# Side-chain replacements in a minibinder for an anti-sigma factor antagonist

An arginine stands out on the target, a bacterial anti-sigma factor antagonist, carrying a positive charge on a loop beside a largely nonpolar helical surface. The binder was a helical protein of 81 residues. All structures and outcomes here came from a model, so they are plausible predictions that no experiment has checked.

Target sequence: MLEGGRLGRSAVISPVGEVDMHESPALRETLLAAVADRPAAVVADLAGVTFMDSSGVATLVEAMKAAKAAGVRFSLCSMSGKVRDVFELARLDKFFTLAATRREALGG

Starting binder: SDEEFFELLEKGAKEYYGESFEDFEKYMELAVGILINVYDEEKTKEGLRRFRRNYESVGSKKVEKLFDRLEKAIEKKFKEQ

The predicted pose of the binder on its target:
Amino acid sequence: MLEGGRLGRSAVISPVGEVDMHESPALRETLLAAVADRPAAVVADLAGVTFMDSSGVATLVEAMKAAKAAGVRFSLCSMSGKVRDVFELARLDKFFTLAATRREALGG
Amino acid sequence: SDEEFFELLEKGAKEYYGESFEDFEKYMELAVGILINVYDEEKTKEGLRRFRRNYESVGSKKVEKLFDRLEKAIEKKFKEQ
Repeated sequence: MLEGGRLGRSAVISPVGEVDMHESPALRETLLAAVADRPAAVVADLAGVTFMDSSGVATLVEAMKAAKAAGVRFSLCSMSGKVRDVFELARLDKFFTLAATRREALGG
Repeated sequence: SDEEFFELLEKGAKEYYGESFEDFEKYMELAVGILINVYDEEKTKEGLRRFRRNYESVGSKKVEKLFDRLEKAIEKKFKEQ
């Protein structure tokens, strides 16, 4: 289940469950719409994400690229060990702004 | 930029190649999977050719077979769209 929200000048998107090729299109649409609104920041809160494959990672890459083009801060937070392992395997942990918690992502 | 993204992926491939073929193989499968989902077929194939060029001088049949398999995976994926 995908959830989106805004806290002041930021948007928080909280996908839940597995982010694979079945769920990635909905997440992509949600993230890109949030970026298009040009908030101060978009945060993808991954606390509820139990699994992510290359389609899910690609979705976050696309969101990051769109945010950069629009001048919007984009960060990820609350990754599980399994999801974090995928990002570290891909060597994309340095491509994204990563925070341990939603509060940290919003404070930054 | 696309160039910065490709450069990060190329750096990752180089690091894993130094570790083991199994790690390199896993990385390349993940990297190509990401490219398939970010770009069209032409750009994805261009990216794969970029990876392949970095390892041409190695002369390894395992590496050649891996890149051949990845190229076929790209073609198959875009045919199914």

At the start, the binder's first helix laid Phe5 and Leu8 against the target's Phe95 and made salt bridges from Asp2 to target Lys65 and from Glu15 to target Arg91. Its second helix ran from the target's Leu89 and Ala90, past Ser54 and Ala58, to Val61 and Glu62. Each round altered the working design, the best binder so far, and was compared with it.

## Round 1

L8A and Y27N, both in the binder, weakened the modelled interaction. Leu8 in the first helix had rested on the target's Phe95, and Tyr27 in the second on Leu89 and Ala90. The variant could not be placed with confidence. Shrinking both side chains may have removed too much nonpolar surface, but neither replacement could be blamed alone.

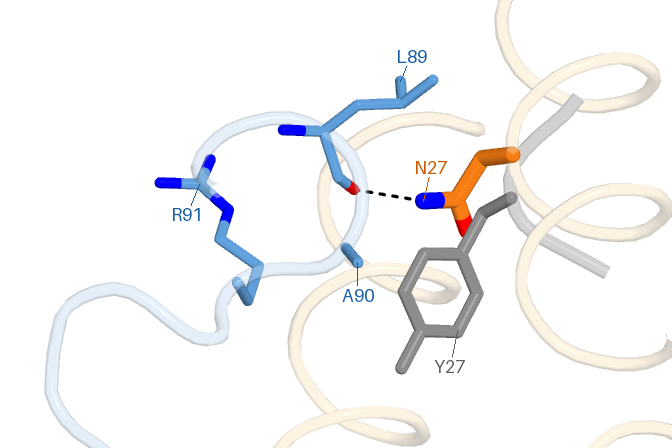
Y27N near target Leu89, Ala90 and Arg91, with the old side chain in gray, the new in orange and target residues in blue. These views use one predicted model apiece and draw its polar contacts as dashes; the text counts only contacts that most of the models share.

## Round 2

Y27V with I34L was predicted to destabilize the complex. Binder Ile34, in the second helix, had fitted against target Ser54, Val57 and Ala58. Leucine branches differently and valine reaches less far than tyrosine, so either might have spoiled the fit. No reliable arrangement emerged to distinguish them.

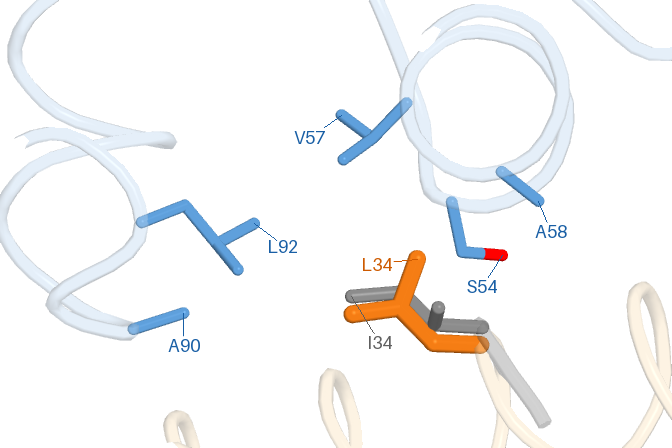
I34L beside target Ser54, Val57 and Ala58.

## Round 3

With V38L and S60D, the modelled interaction became much stronger, and the variant became the working design. Binder Leu38 met the same target residues as valine had, Ala58, Val61 and Glu62, perhaps filling the space better with its longer side chain. Loop position 60 made no lasting target contact either way, although its share of the gain was not isolated. Elsewhere, binder Glu19 gained a salt bridge to Arg91, while Phe5 left target Leu92 and Asn37 left Ala58.

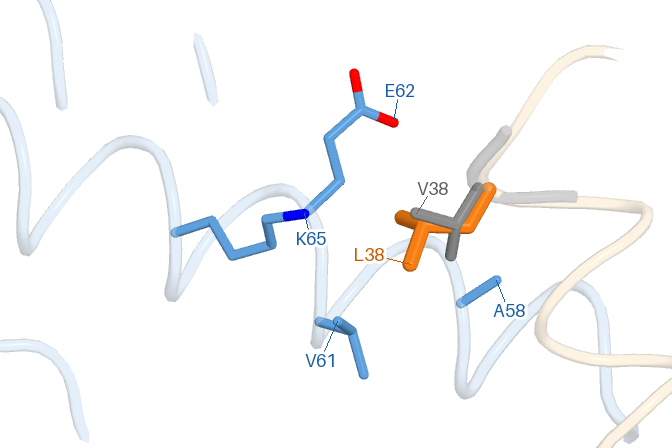
V38L against target Ala58, Val61 and Glu62.

## Round 4

N37L was predicted to destabilize the complex greatly. Binder Asn37, in the second helix, had lain against the target's Ser55, and with leucine the binder had no dependable placement. A nonpolar side chain probably suited this hydroxyl-bearing neighbour less well than an amide did.

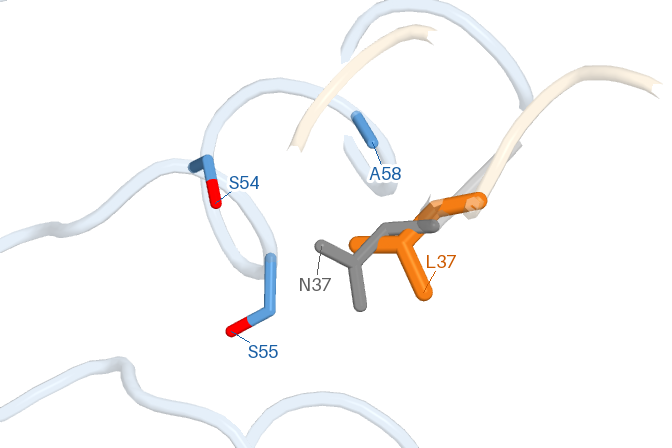
N37L near target Ser54, Ser55 and Ala58.

## Round 5

N37I made the modelled interaction much weaker. Again the binder's position was uncertain. That two differently branched hydrocarbons fared alike suggested that polarity mattered beside target Ser55.

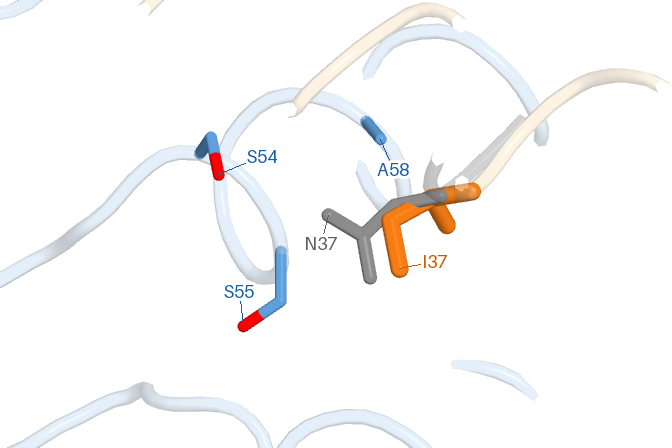
N37I near target Ser54, Ser55 and Ala58.

## Round 6

Together, L8A, L38I and K43R weakened the modelled interaction. Binder Ala8 only grazed target Leu92 and Phe95, where leucine had rested on Phe95. Ile38 kept leucine's partners, position 43 in the third helix stayed clear of the target, and Tyr27 gained a hydrogen bond to the target backbone at Ala90. Looser packing at position 8, or a valine-like branch at 38, could have been responsible.

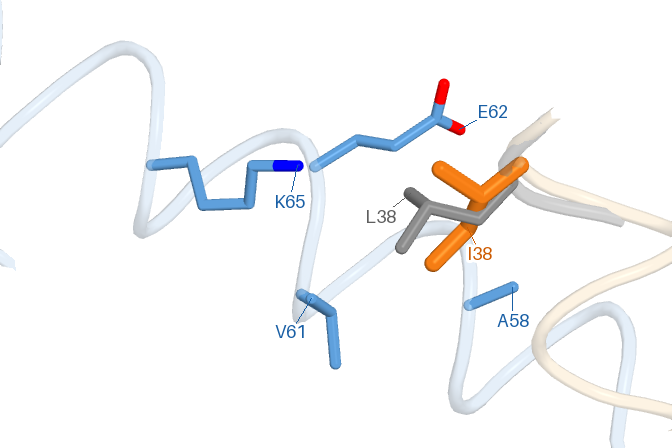
L38I against target Ala58, Val61 and Glu62.

## Round 7

The combination of K11R, E15A and N37E was predicted to destabilize the complex. In the binder's first helix, Arg11 avoided lysine's close approach to the like-charged target Lys94, but Ala15 gave up the salt bridge to Arg91. Binder Tyr16 and Glu19 also lost their polar links to that arginine, and Leu38 left Glu62. Since the polar Glu37 still met Ser55 and added Ala58, the losses around Arg91 seemed the likelier cause.

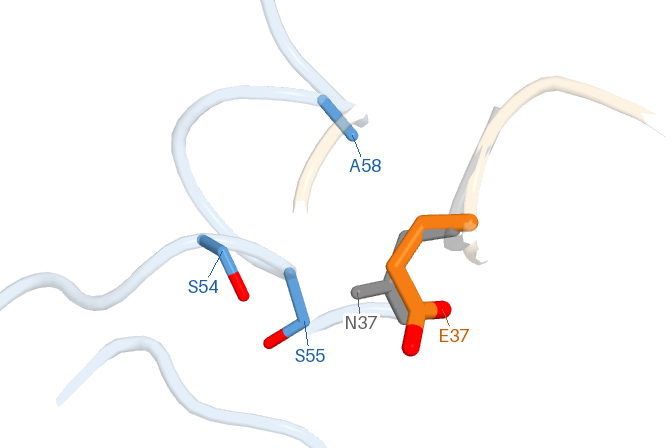
N37E near target Ser54, Ser55 and Ala58.

## Round 8

K26M and L38R left the modelled interaction far weaker. Binder Lys26, in the second helix, had only brushed target Leu89, whereas Leu38 had covered Ala58, Val61 and Glu62. The variant had no trustworthy placement. A long, charged arginine plausibly fitted that mostly nonpolar patch poorly, although it was not tested alone.

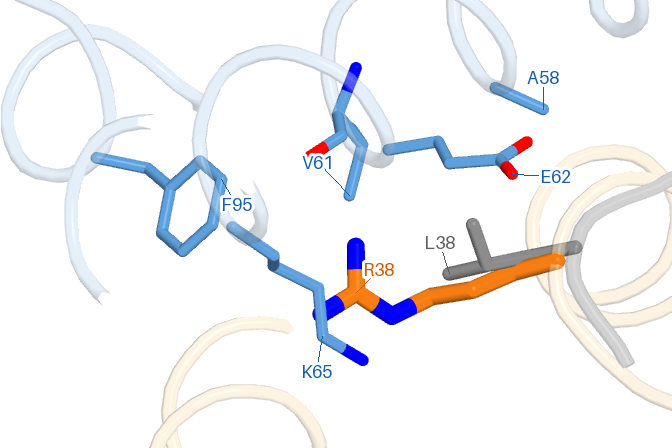
L38R, laid onto the earlier design's pose, near target Ala58, Val61, Glu62 and Lys65.

## Round 9

L30D was predicted to destabilize the complex severely. Binder Leu30 had reached from the second helix to target Ser54, Val86, Leu89 and Ala90, and with aspartate no convincing arrangement was found. The replacement probably both shortened a well-fitted side chain and put a charge where little could replace its surrounding water.

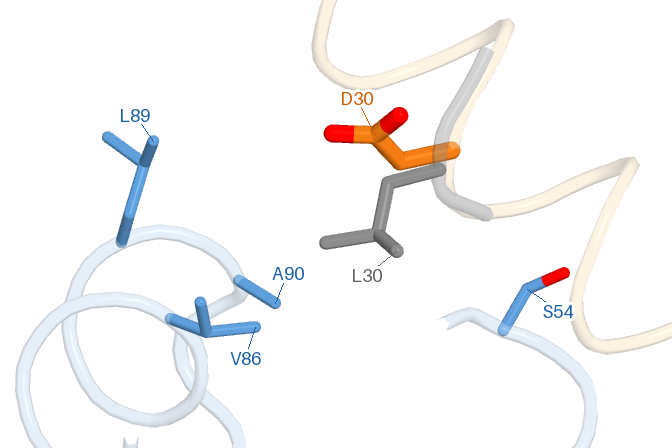
L30D among target Ser54, Val86, Leu89 and Ala90.

## Round 10

Y27N on its own strengthened the modelled interaction and joined the working design. Tyrosine had leaned on target Ala90, whereas asparagine formed a hydrogen bond to the backbone of Leu89. Binder Phe5 and Leu8 now reached Leu92 and Lys26 settled on Leu89, though Glu19 lost its salt bridge to Arg91. The small amide may have let the binder sit closer. Its different showing in round 1 suggested a dependence on the surrounding sequence.

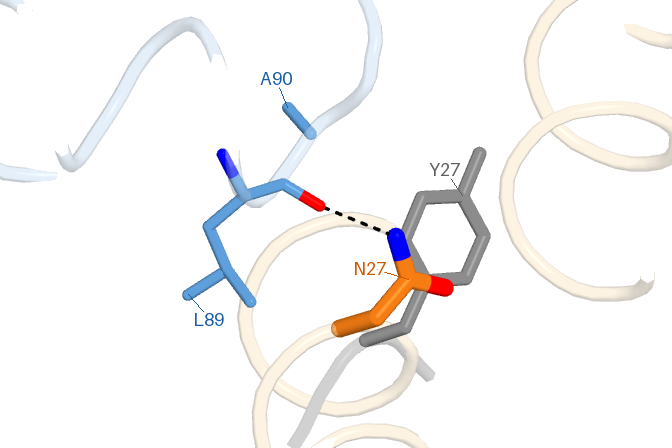
Y27N beside target Leu89 and Ala90.

## Round 11

Y16S, N27H and N54K produced a much weaker modelled interaction. Binder Tyr16, in the first helix, had touched target Leu89 and Arg91 and hydrogen-bonded to the Glu88 backbone, while serine scarcely reached Arg91. His27 kept the bond to Leu89 and added contact with Ala90, and binder position 54 in the third helix stayed off the interface. Lost tyrosine contacts or histidine's bulk could have contributed, but the cause remained unresolved.

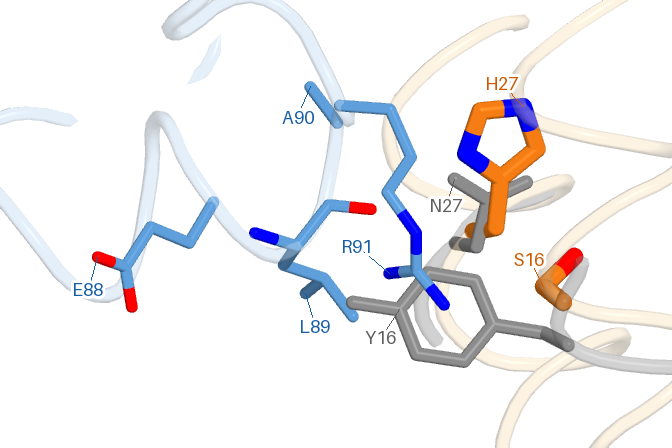
Y16S and N27H near target Glu88, Leu89, Ala90 and Arg91.

## Round 12

A large destabilization was predicted for E4M, F5W and K26S. Methionine could not keep binder Glu4's salt bridge to target Lys68, and binder Tyr39 lost a hydrogen bond to Lys65. Trp5 retained phenylalanine's partners, Val61, Leu92 and Phe95, and Ser26 still met Leu89. The missing polar links offered one explanation, and crowding by the larger ring another.

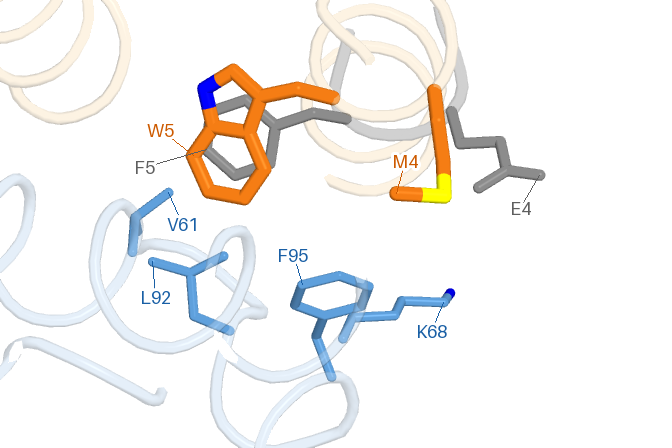
F5W and E4M near target Val61, Lys68, Leu92 and Phe95.

## Round 13

Under F5L and L30A, the modelled interaction weakened sharply. Binder Leu5 hardly reached the target's Val61, Leu92 and Phe95, and Ala30 kept only Leu89. Glu4 gained contact with Phe95, but Leu8 left Leu92 and Leu38 left Glu62. Both smaller side chains probably left nonpolar target surface poorly covered.

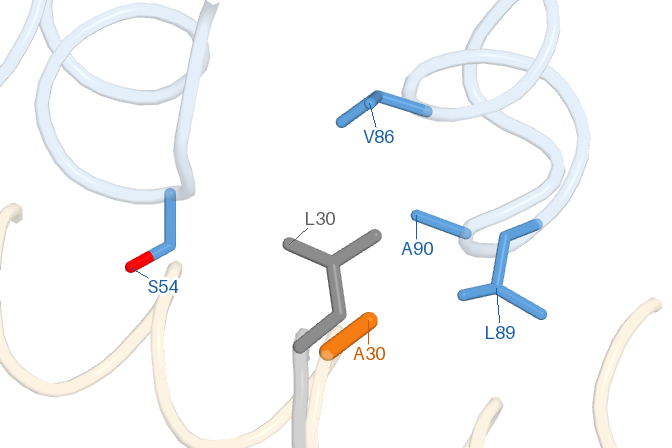
L30A among target Ser54, Val86, Leu89 and Ala90.

## Round 14

K26M with L30V was predicted to be strongly destabilizing. Binder Met26 lay on target Leu89 as lysine had, but Val30 fell short of Ser54, Val86 and Ala90. Leu8 slipped off Leu92, and the return of Glu19's salt bridge to Arg91 did not compensate. With the aspartate and alanine results, this suggested that position 30 needed leucine's reach as well as its nonpolar character.

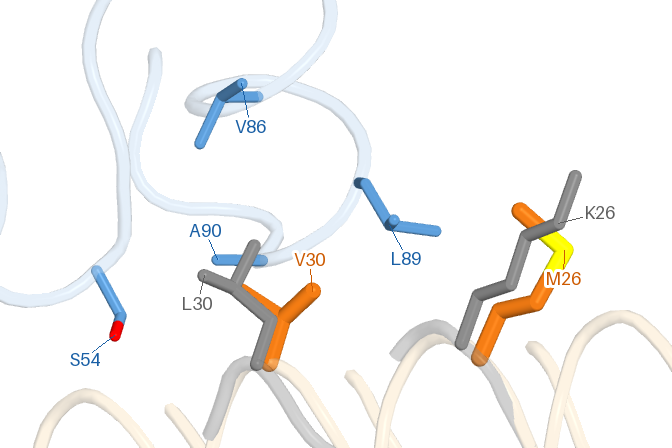
L30V and K26M near target Ser54, Val86, Leu89 and Ala90.

## Round 15

L8A, Y16A and K62R were predicted to stabilize the complex, and all three entered the working design. Binder Ala8 kept target Phe95 but lost Leu92. Ala16 gave up tyrosine's hydrogen bond and packing, only skimming Arg91, and binder position 62 in the fourth helix had no lasting target contact. These contacts did not explain the gain. They did show that Leu8 and Tyr16 were dispensable in this combination, although earlier variants lacking either had fared worse.

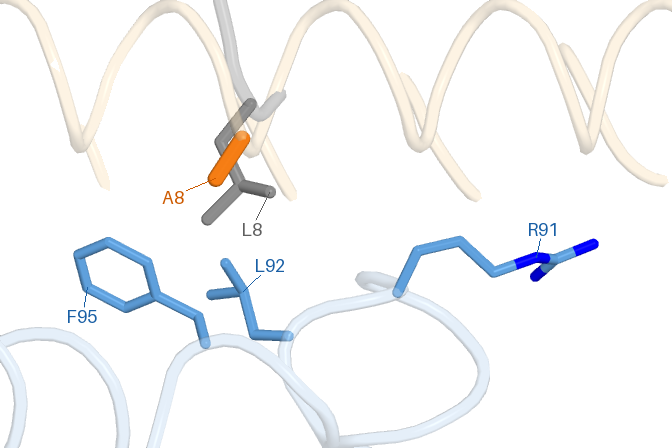
L8A near target Arg91, Leu92 and Phe95.

## Round 16

The modelled interaction grew far weaker with E15V, A16P and I34V. Binder Val15 touched target Arg91 but could not pair with its charge, Pro16 stayed clear, and Val34 retained isoleucine's partners. Binder Asn27 and Asn37 gained packing, while Phe5 and Leu9 left Leu92 and Leu30 left Leu89. Proline, which lacks a backbone hydrogen-bond donor, may have distorted the first helix, compounding the lost salt bridge.

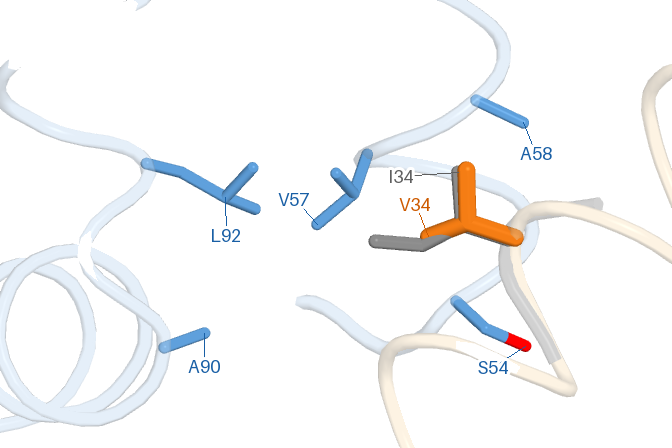
I34V beside target Ser54, Val57 and Ala58.

## Round 17

E25R left the modelled interaction essentially unchanged and was not kept. Neither side chain at this position in the binder's second helix engaged the target, which probably explained why reversing the charge mattered so little.

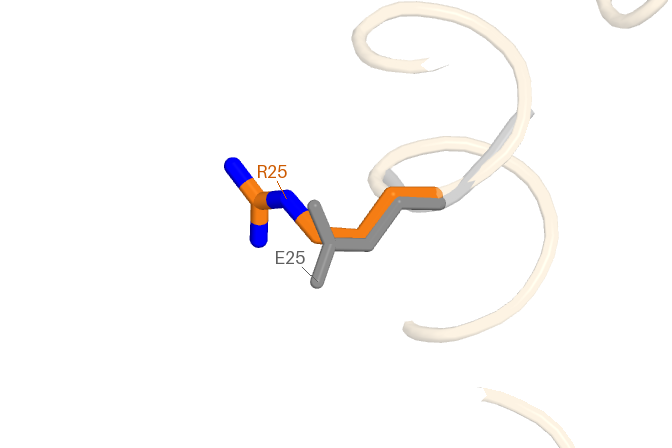
E25R, with no target residue close enough to be drawn.

## Round 18

E29T was predicted neither to stabilize nor to destabilize the complex appreciably, so Glu29 stayed. Although next to binder Leu30 in sequence, this position made no persistent target contact with either side chain.

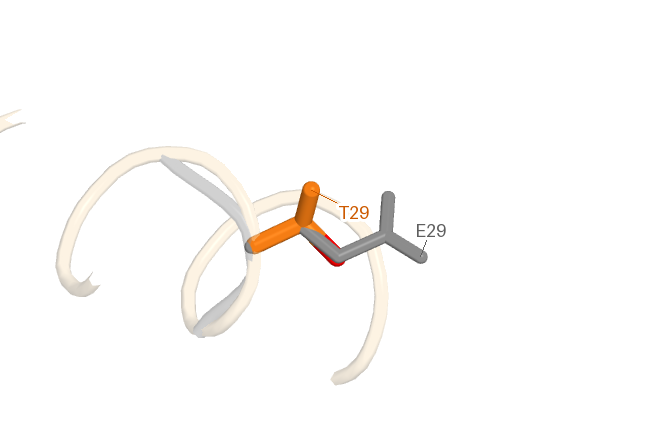
E29T, with no target residue near enough to show.

## Round 19

With S20G, the modelled interaction remained about as strong, and the working design was retained. This binder loop position lay off the interface before and after, and any added flexibility had little apparent effect.

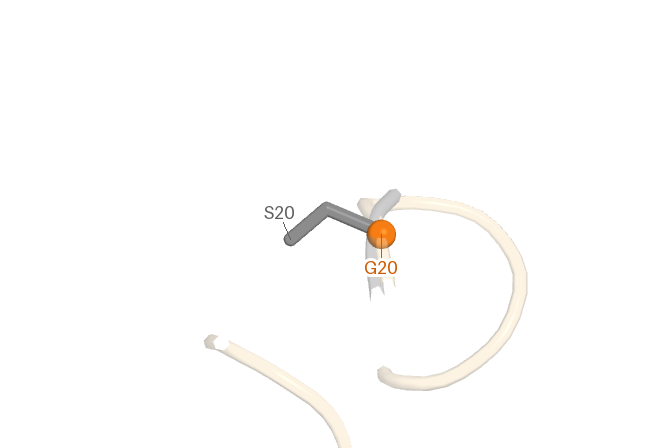
S20G, with no target residue within drawing range.

## The final design and what the target favors

The best design came from round 15 and carried L8A, Y16A, Y27N, V38L, S60D and K62R. Its interface was modelled with confidence, and its predicted interaction was much stronger than the starting binder's.

Final binder: SDEEFFEALEKGAKEAYGESFEDFEKNMELAVGILINLYDEEKTKEGLRRFRRNYESVGDKRVEKLFDRLEKAIEKKFKEQ

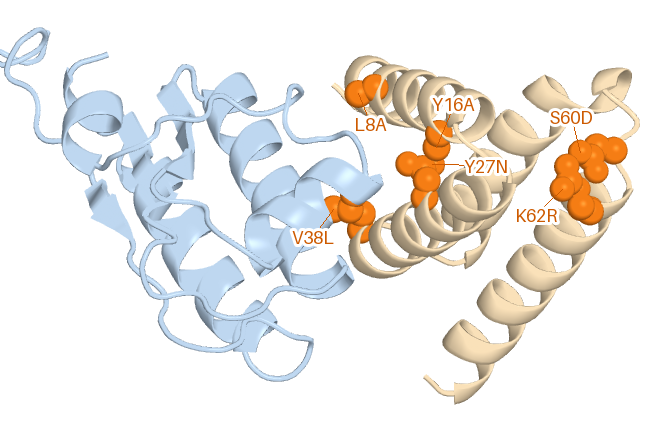
The whole final complex, with the target in pale blue, the binder in pale orange and side chains that differ from the start as orange spheres.

The predictions favored a nonpolar core of well-sized binder side chains: Phe5 on target Val61, Leu92 and Phe95; Leu30 on Val86, Leu89 and Ala90; Ile34 on Val57 and Ala58; and Leu38 on Ala58 and Val61. Around it they favored polar residues, with Asn27 bonded to the target backbone at Leu89, Asn37 beside Ser55, and the acidic Asp2, Glu4 and Glu15 facing Lys65, Lys68 and Arg91. Binder positions 8 and 16 could be small in the final context, and positions 20, 25 and 29 tolerated the replacements tried.

The clearest predicted liabilities, each tested alone, were aspartate at binder position 30 and leucine or isoleucine at 37. Combined replacements argued less directly against shrinking positions 5 or 30, putting arginine at 38 or proline at 16, and removing the acids at 4 and 15.